# Interface edits in a nanobody designed against Era

The target was the GTP-binding protein Era, from Alphaproteobacteria.

Target sequence: MTEPRVKSELWVKAQLRLCDMAFLPAVVVRRGDPDAGLVLIKVNRLGRGCELLGRRFNDDGERVWTVIAGGSEPESEASCDAYIARELQIDTDLWVIEIEDAQGQYKPDGQEPLRQKPRS

Starting nanobody, numbered sequentially rather than by an antibody scheme: EVQLVESGGRLVRTGGSLRLSCAASGDTFSIFAVGWFRQAPGKEREVVAEIRILSGSTWHADFVKGRFTISRDNAKNTVYLQMNSLKPEDTAVYYCAARLFLSTEGEYDHWGQGTQVTVSS

Modelled complex:
């Protein structure tokens, strides 16, 4: 059986429905291509930082959710927003959603995103 | 596409009760929330209550708290407004409206035609 391809619009809608069930405010900031548009997820921790999630290839060639911008510092939301603005200039089909998640409950596809370990 | 049809508005006496229905059809899976609004002649439309379809969370305006209750029936794709202790100032056209998950502005995008409620002394 061929693995079903999930349209980006349907995947985004599913995420928003899951957030609603979990009482996490979520909104579409930018609609992208409904069939195949890539998705960025801005996760706002409401005073504990802001992280931007995107899919990146790992060493095995699998696409995995990865923290691609932001962190725990006060300027982290501005960093996420700057990254989004840059990406939208390159990829006009891009989806952007924002989730308010102070307690870190949201996990895309049920999995912790990869985070780069801070250097000490 | 989402379509909404209100029903149940009529003439009732002060102190009476009435239940309004808002039947949704079409792409009902896309609906995040349904709200009830009202507009009296010469006045601005005002929000009365809202229910989030999946969570069941509700909100009611202060001027109706304790008197009106919003609810839903998933099997019928219908949202209700139970209106008790009606007053003449509740006289208005009542509208239901839907807010969709994919809306970028969080505004109510789909509206019914309205149902008239008249409360007599």
């Amino acid at each position: 059986m061929t693995e079903p391809r999930v349209k980006s619009e349907l995947w985004v809608k599913a995420q928003l429905r899951l957030c609603d069930m979990a009482f996490l405010p979520a909104v579409v900031v930018r609609r992208g291509d409904p069939d195949a548009g890539l998705v960025l997820i801005k996760v706002n921790r409401l005073g504990r930082g802001c992280e931007l999630l995107g899919r990146r290839f790992n060493d095995d060639g699998e696409r995995v959710w990865t923290v691609i911008a932001g962190g725990s510092e006060p300027e982290s939301e501005a960093s996420c927003d700057a990254y989004i603005a840059r990406e939208l200039q390159i990829d006009t089909d891009l989806w952007v959603i924002e989730i308010e998640d102070a307690q870190g409950q949201y996990k895309p596809d049920g999995q912790e995103p990869l985070r780069q370990k801070p250097r000490s | 596409e989402v379509q909404l049809v209100e029903s149940g508005g009529r003439l009732v006496r002060t102190g009476g009760s009435l239940r309004l229905s808002c039947a949704a059809s079409g792409d009902t899976f896309s609906i995040f929330a349904v709200g009830w609004f009202r507009q009296a002649p010469g006045k601005e439309r005002e929000v009365v209550a809202e229910i989030r379809i999946l969570s069941g969370s509700t909100w009611h305006a202060d001027f109706v708290k304790g008197r009106f209750t919003i609810s839903r029936d998933n099997a019928k794709n219908t949202v209700y407004l139970q209106m008790n202790s009606l007053k003449p100032e509740d006289t208005a056209v009542y509208y239901c409206a839907a807010r969709l998950f994919l809306s970028t502005e969080g505004e109510y995008d789909h509206w019914g035609q309205g149902t008239q409620v008249t409360v007599s002394s």

All structures and binding outcomes described here were computed, and none was measured.

## Design 1: Phe101 to Trp and Glu105 to Arg

In the binder's CDR3, Phe101 was changed to Trp and Glu105 to Arg. Neither original residue had assignable contacts, because the starting nanobody could not be placed reliably on Era. Predicted affinity was higher, and this design became the baseline. Trp101 lay against the target's helical residues Lys13, Leu16, Arg17 and Asp20, while Arg105 formed a backbone-to-backbone hydrogen bond with Val28 in a target strand. The broad indole plausibly suited the aliphatic portions of the helix side chains, but the gain could not be assigned to either edit alone.

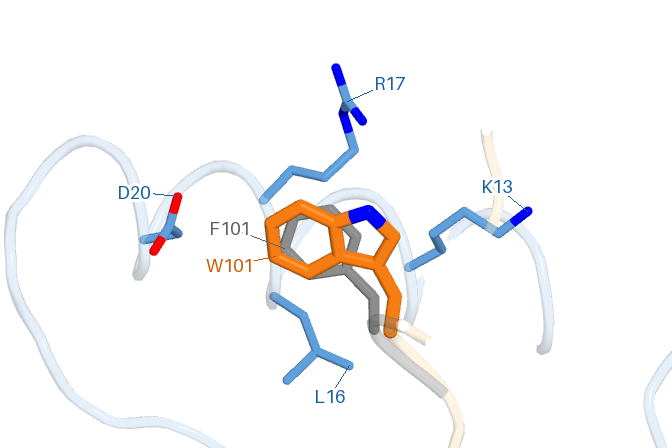
Phe101 to Trp, with the old side chain in gray, the new one in orange, and target Lys13, Leu16, Arg17 and Asp20 in blue. These views use one predicted model apiece and draw its polar contacts as dashes; a bond that most other predictions lack is treated as absent in the text.

## Design 2: Phe29 to Leu

Binder Phe29, a CDR1 residue that only grazed target Arg17, was replaced with Leu. The design ranked lower and was set aside. No reliable binding pose remained. So slight a contact did not explain the loss, although the ring may have supported the shape of CDR1.

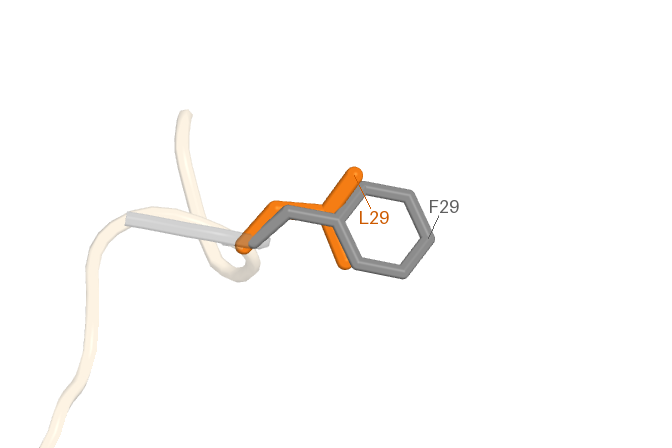
Phe29 to Leu, with no target residue near enough to be drawn.

## Design 3: Leu102 to Trp

Leu102 in CDR3 was changed to Trp. The leucine had nestled among target Glu9, Lys13 and Trp95, with a backbone hydrogen bond to target Arg31. By the model, the variant was far less likely to bind, so Leu102 stayed. The binder no longer docked convincingly, suggesting that an indole was too large for this site between helix and strand.

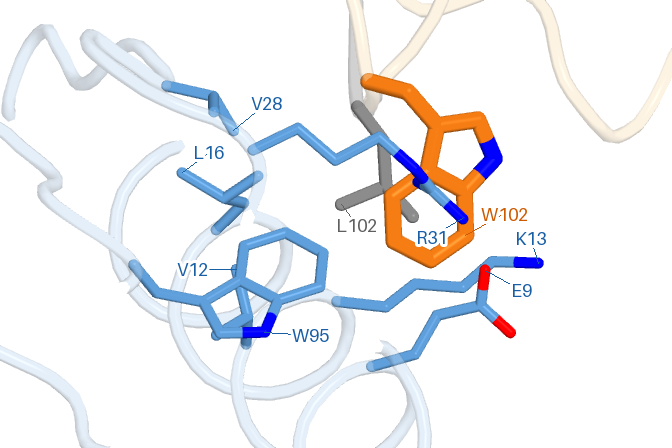
Leu102 to Trp among target residues including Glu9, Lys13, Arg31 and Trp95.

## Design 4: Thr104 to Val

Thr104 in CDR3, in marginal contact with target Val28, Val29 and Arg31, was changed to Val. This design ranked higher and became the baseline. Val104 rested against target Arg31. Exchanging a hydroxyl for a methyl preserved the branched shape and probably gave a better match to the hydrocarbon stem of the arginine.

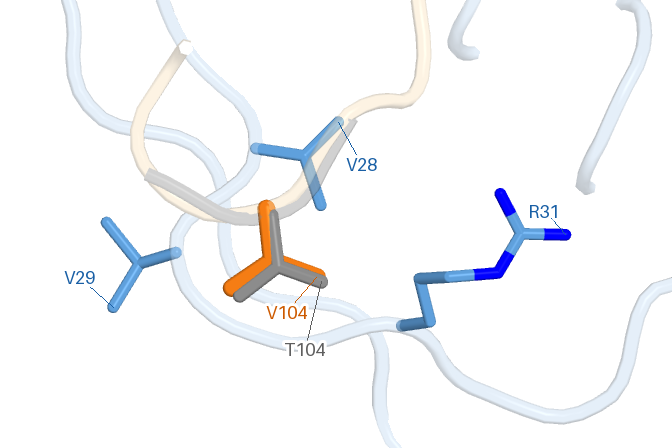
Thr104 to Val beside target Val28, Val29 and Arg31.

## Design 5: Leu102 to Ile

Binder Leu102 was replaced with Ile. In the baseline it sat against target Glu9, Lys13, Arg31 and Trp95 and kept its backbone hydrogen bond to Arg31. Predicted affinity was far lower, and the edit was dropped. The complex had no dependable pose. Since even an isomer, branched closer to the backbone, was not tolerated, the site appeared to select for leucine's shape as well as its size.

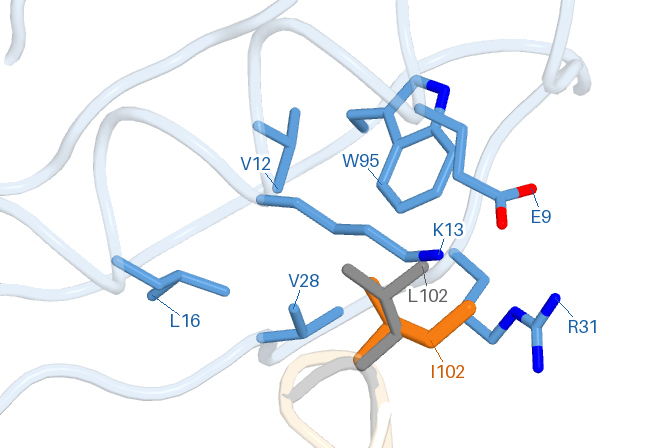
Leu102 to Ile, with target Glu9, Lys13, Arg31, Trp95 and their neighbors.

## Design 6: Trp101 to Leu and Val104 to Arg

Binder Trp101, which covered target Lys13, Leu16, Arg17 and Asp20, was changed to Leu, and binder Val104, which touched target Arg31, to Arg. The pair ranked far lower, and neither edit was kept. New contacts could not be assigned with confidence. Loss of the aromatic surface at 101 or repulsion between binder Arg104 and target Arg31 could have been responsible, but the two effects were not separated.

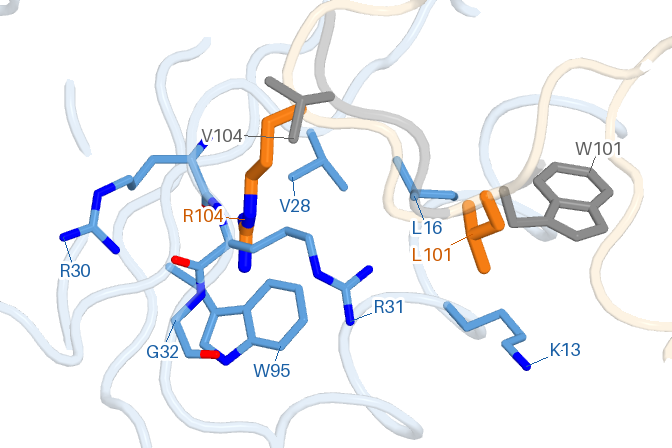
Trp101 to Leu and Val104 to Arg, overlaid on the baseline pose near target residues including Lys13, Leu16, Arg31 and Trp95.

## Design 7: Ser55 to Thr

Ser55 in CDR2, which brushed target Asp20, was changed to Thr. The model made this design more likely to bind, and it was adopted as the baseline. Thr55 made fuller contact with Asp20. Its extra methyl group may have filled a small gap while the hydroxyl remained compatible with the polar surroundings.

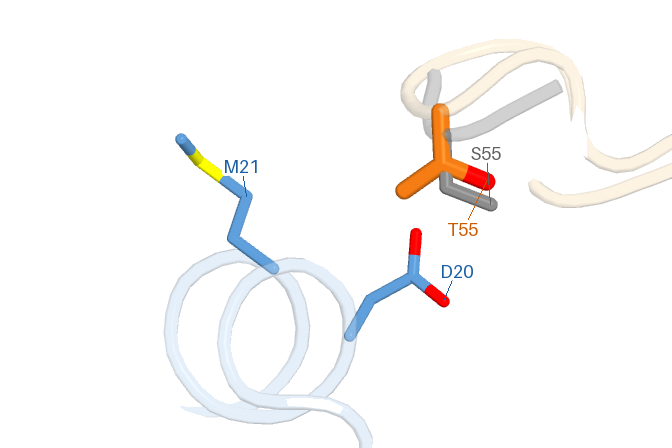
Ser55 to Thr next to target Asp20 and Met21.

## Design 8: Ser57 to Gly

Ser57 in CDR2, which had no persistent contact with Era, was changed to Gly. The ranking was essentially unchanged, and the baseline kept Ser57. Glycine likewise made no lasting contact, consistent with a position that contributed little to the interface.

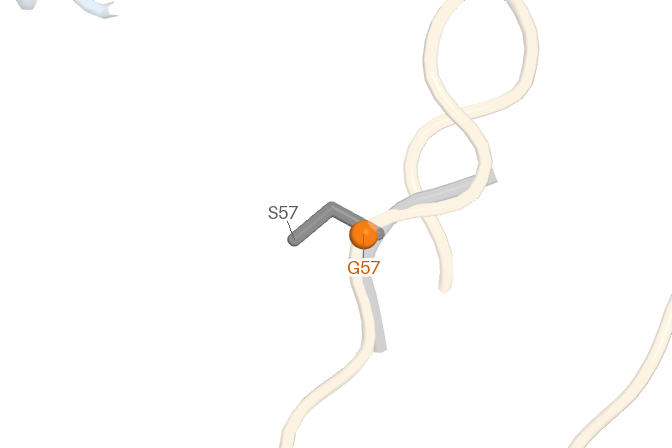
Ser57 to Gly, with no target residue within drawing range.

## Design 9: Leu54 to Phe

Leu54 in CDR2, lying across target Arg17 and Met21, was replaced with Phe. Predicted affinity was lower, so the leucine was retained. Phe54 still met Arg17 but no longer engaged Met21. The flat, rigid ring seemed less able than leucine to fit both side chains, which lay one helical turn apart.

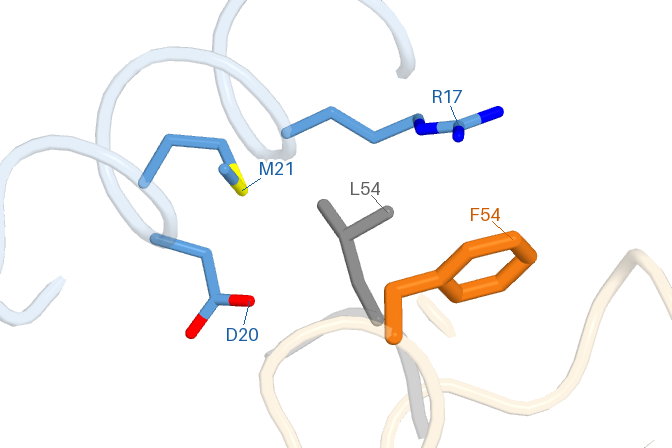
Leu54 to Phe alongside target Arg17, Asp20 and Met21.

## Design 10: Gly106 to Phe

Gly106 in CDR3, only lightly in touch with target Val27, was changed to Phe. The design ranked far lower and was discarded. Phe106 pressed against Val27, and binder Arg105 gained a salt bridge to target Glu98. These added contacts did not account for the result. The loop may have depended on the small size or backbone freedom of glycine.

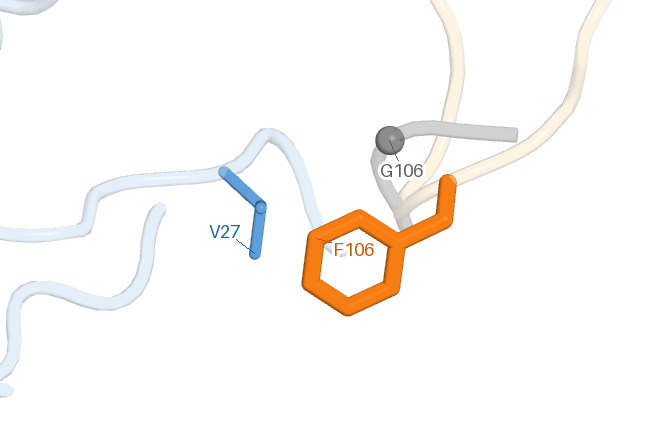
Gly106 to Phe near target Val27.

## Design 11: Phe32 to Gln

Phe32 in CDR1, which leaned on target Asp20, was changed to Gln. Predicted affinity was higher, and the edit joined the baseline. Gln32 formed a hydrogen bond to Asp20, while binder Thr55 lost its packing against that residue. An amide able to donate a hydrogen bond was probably a better partner for the carboxylate than a nonpolar ring.

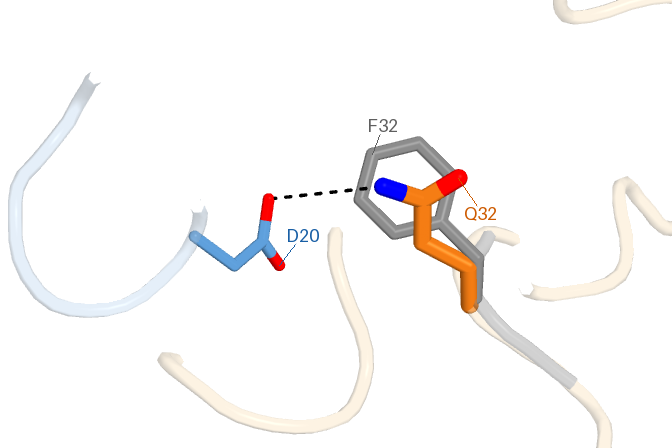
Phe32 to Gln beside target Asp20.

## Design 12: Arg52 to Lys

Arg52 in CDR2, which formed a salt bridge with target Asp20, was replaced with Lys. Binding was far less likely, by the model, and Arg52 was kept. The variant had no well-defined placement on Era. Positive charge alone therefore seemed insufficient, perhaps because lysine lacked the reach and planar hydrogen-bonding geometry of arginine.

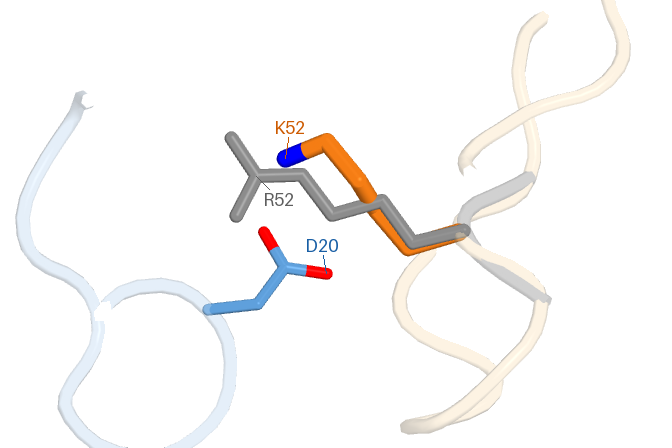
Arg52 to Lys, superposed on the baseline pose with target Asp20.

## Design 13: Gly106 to Ile

Binder Gly106, with its glancing contact to target Val27, was changed to Ile. Predicted affinity fell sharply, leaving the baseline unchanged. No trustworthy pose emerged. Both an aromatic and a branched side chain had now been costly here, which strengthened the inference that the loop needed little bulk or a flexible backbone at 106.

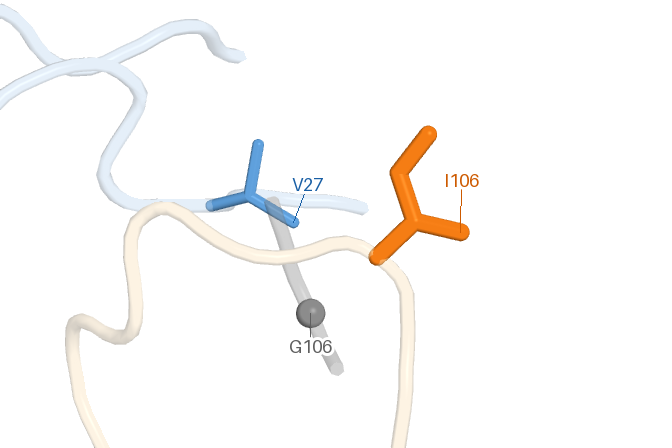
Gly106 to Ile, placed on the baseline pose next to target Val27.

## Design 14: Leu54 to Phe and Trp101 to Glu

Binder Leu54, which touched target Arg17 and Met21, was changed to Phe, and binder Trp101, which spanned target Lys13, Leu16, Arg17 and Asp20, to Glu. The combination ranked far lower and was not carried forward. Phe54 contacted only Met21, again engaging just one of leucine's partners, and Glu101 traded broad packing for a salt bridge with Arg17. The loss exceeded that from Phe54 alone on an earlier baseline, suggesting that the charge pair could not replace an aromatic face.

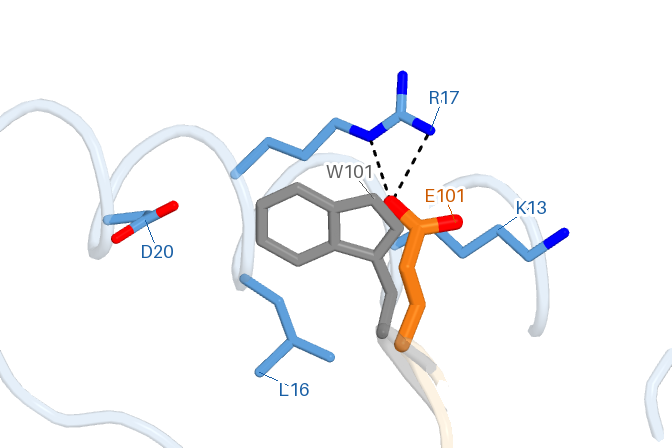
Trp101 to Glu with target Lys13, Leu16, Arg17 and Asp20.

## Design 15: Trp101 to Phe

Binder Trp101, set against target Lys13, Leu16, Arg17 and Asp20, was returned to Phe. Predicted affinity was about the same, and Trp remained in the baseline. Phe101 kept these partners except Lys13. Elsewhere, binder Phe29 gained a backbone hydrogen bond to target Arg17, binder Ser30 a hydrogen bond to target Lys13, and binder Thr55 contact with target Phe23. A smaller ring apparently sufficed, possibly helped by these adjustments. This hinted that Glu105 to Arg had mattered in design 1, although intervening edits limited the comparison.

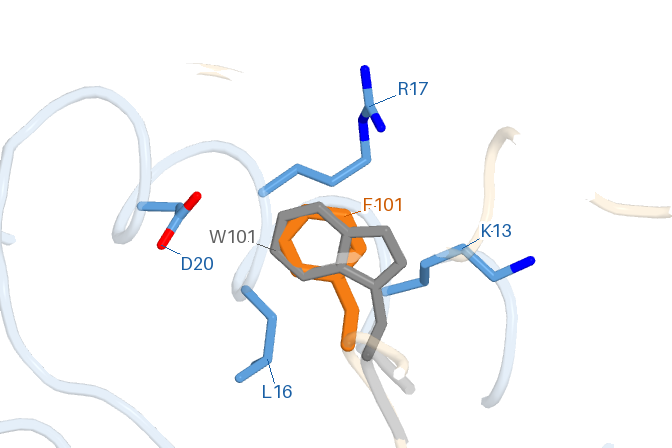
Trp101 to Phe facing target Lys13, Leu16, Arg17 and Asp20.

## Design 16: Arg105 to Val

Binder Arg105, whose backbone was hydrogen-bonded to that of target Val28, was changed to Val. The design ranked far lower, and the arginine stayed. Val105 preserved the bond and added contact with target Val27. Binder Thr55 regained its packing with target Asp20, and binder Leu102 shifted its packing from target Arg31 to target Val12. The contacts offered no clear explanation, though the shift at 102 or the loss of positive charge may have contributed.

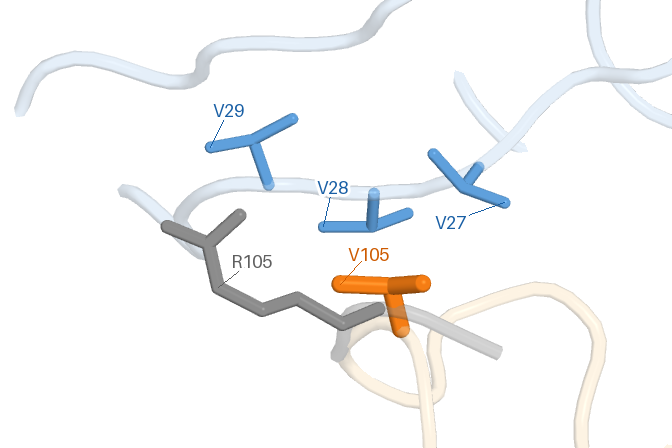
Arg105 to Val along target Val27, Val28 and Val29.

## Design 17: Trp101 to Tyr

Binder Trp101, in contact with target Lys13, Leu16, Arg17 and Asp20, was replaced with Tyr. By the model, binding was about equally likely, and the baseline stood. Tyr101 lay against Leu16, Arg17 and Asp20 and hydrogen-bonded to Asp20. The bonds from binder Phe29 and Ser30 seen in design 15 reappeared, and binder Leu102 reached target Val12. The similar outcomes for Trp, Phe and Tyr suggested that the aromatic face mattered more than an additional polar group.

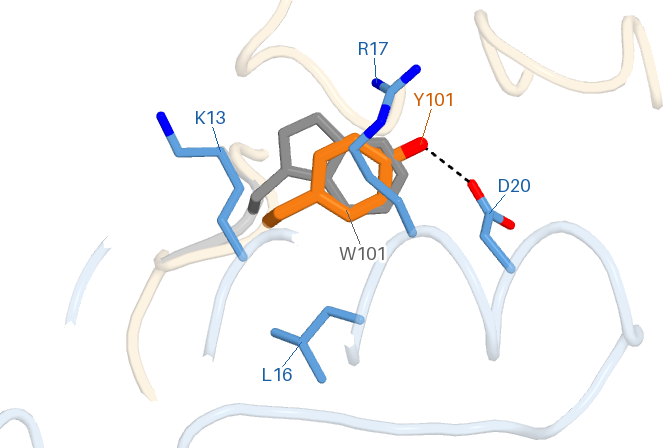
Trp101 to Tyr beside target Lys13, Leu16, Arg17 and Asp20.

## The final design and what the predictions favored

Design 11 was the best overall, carrying Phe32 to Gln, Ser55 to Thr, Phe101 to Trp, Thr104 to Val and Glu105 to Arg. It ranked far higher than the starting nanobody, and its interface was predicted with moderate confidence.

Final sequence: EVQLVESGGRLVRTGGSLRLSCAASGDTFSIQAVGWFRQAPGKEREVVAEIRILTGSTWHADFVKGRFTISRDNAKNTVYLQMNSLKPEDTAVYYCAARLWLSVRGEYDHWGQGTQVTVSS

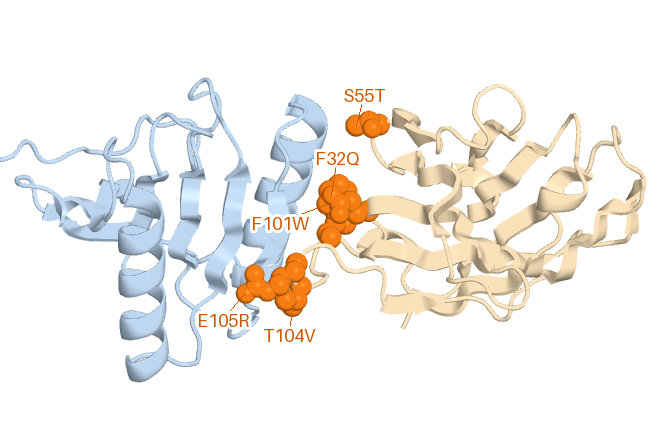
The final complex, with Era in pale blue, the binder in pale orange and side chains that differ from the start as orange spheres.

Along the Era helix, the predictions favored an aromatic ring at binder position 101 and polar partners for target Asp20, namely a salt bridge from Arg52 and a hydrogen bond from Gln32. They also favored binder Leu54 across target Arg17 and Met21, and binder Thr55, which in the final complex rested on Met21. Toward the target's strands and its loop residue Arg31, they favored leucine at binder position 102, a small nonpolar valine at 104, arginine at 105 with its backbone paired to target Val28, and glycine at 106.

The edits to avoid, by these predictions, were a larger or differently branched residue at 102, bulk at 106, Lys at 52, Phe at 54, Val at 105 and Leu at 29. Nonaromatic residues at 101 and Arg at 104 also appeared unfavorable, although they were tested only alongside another edit.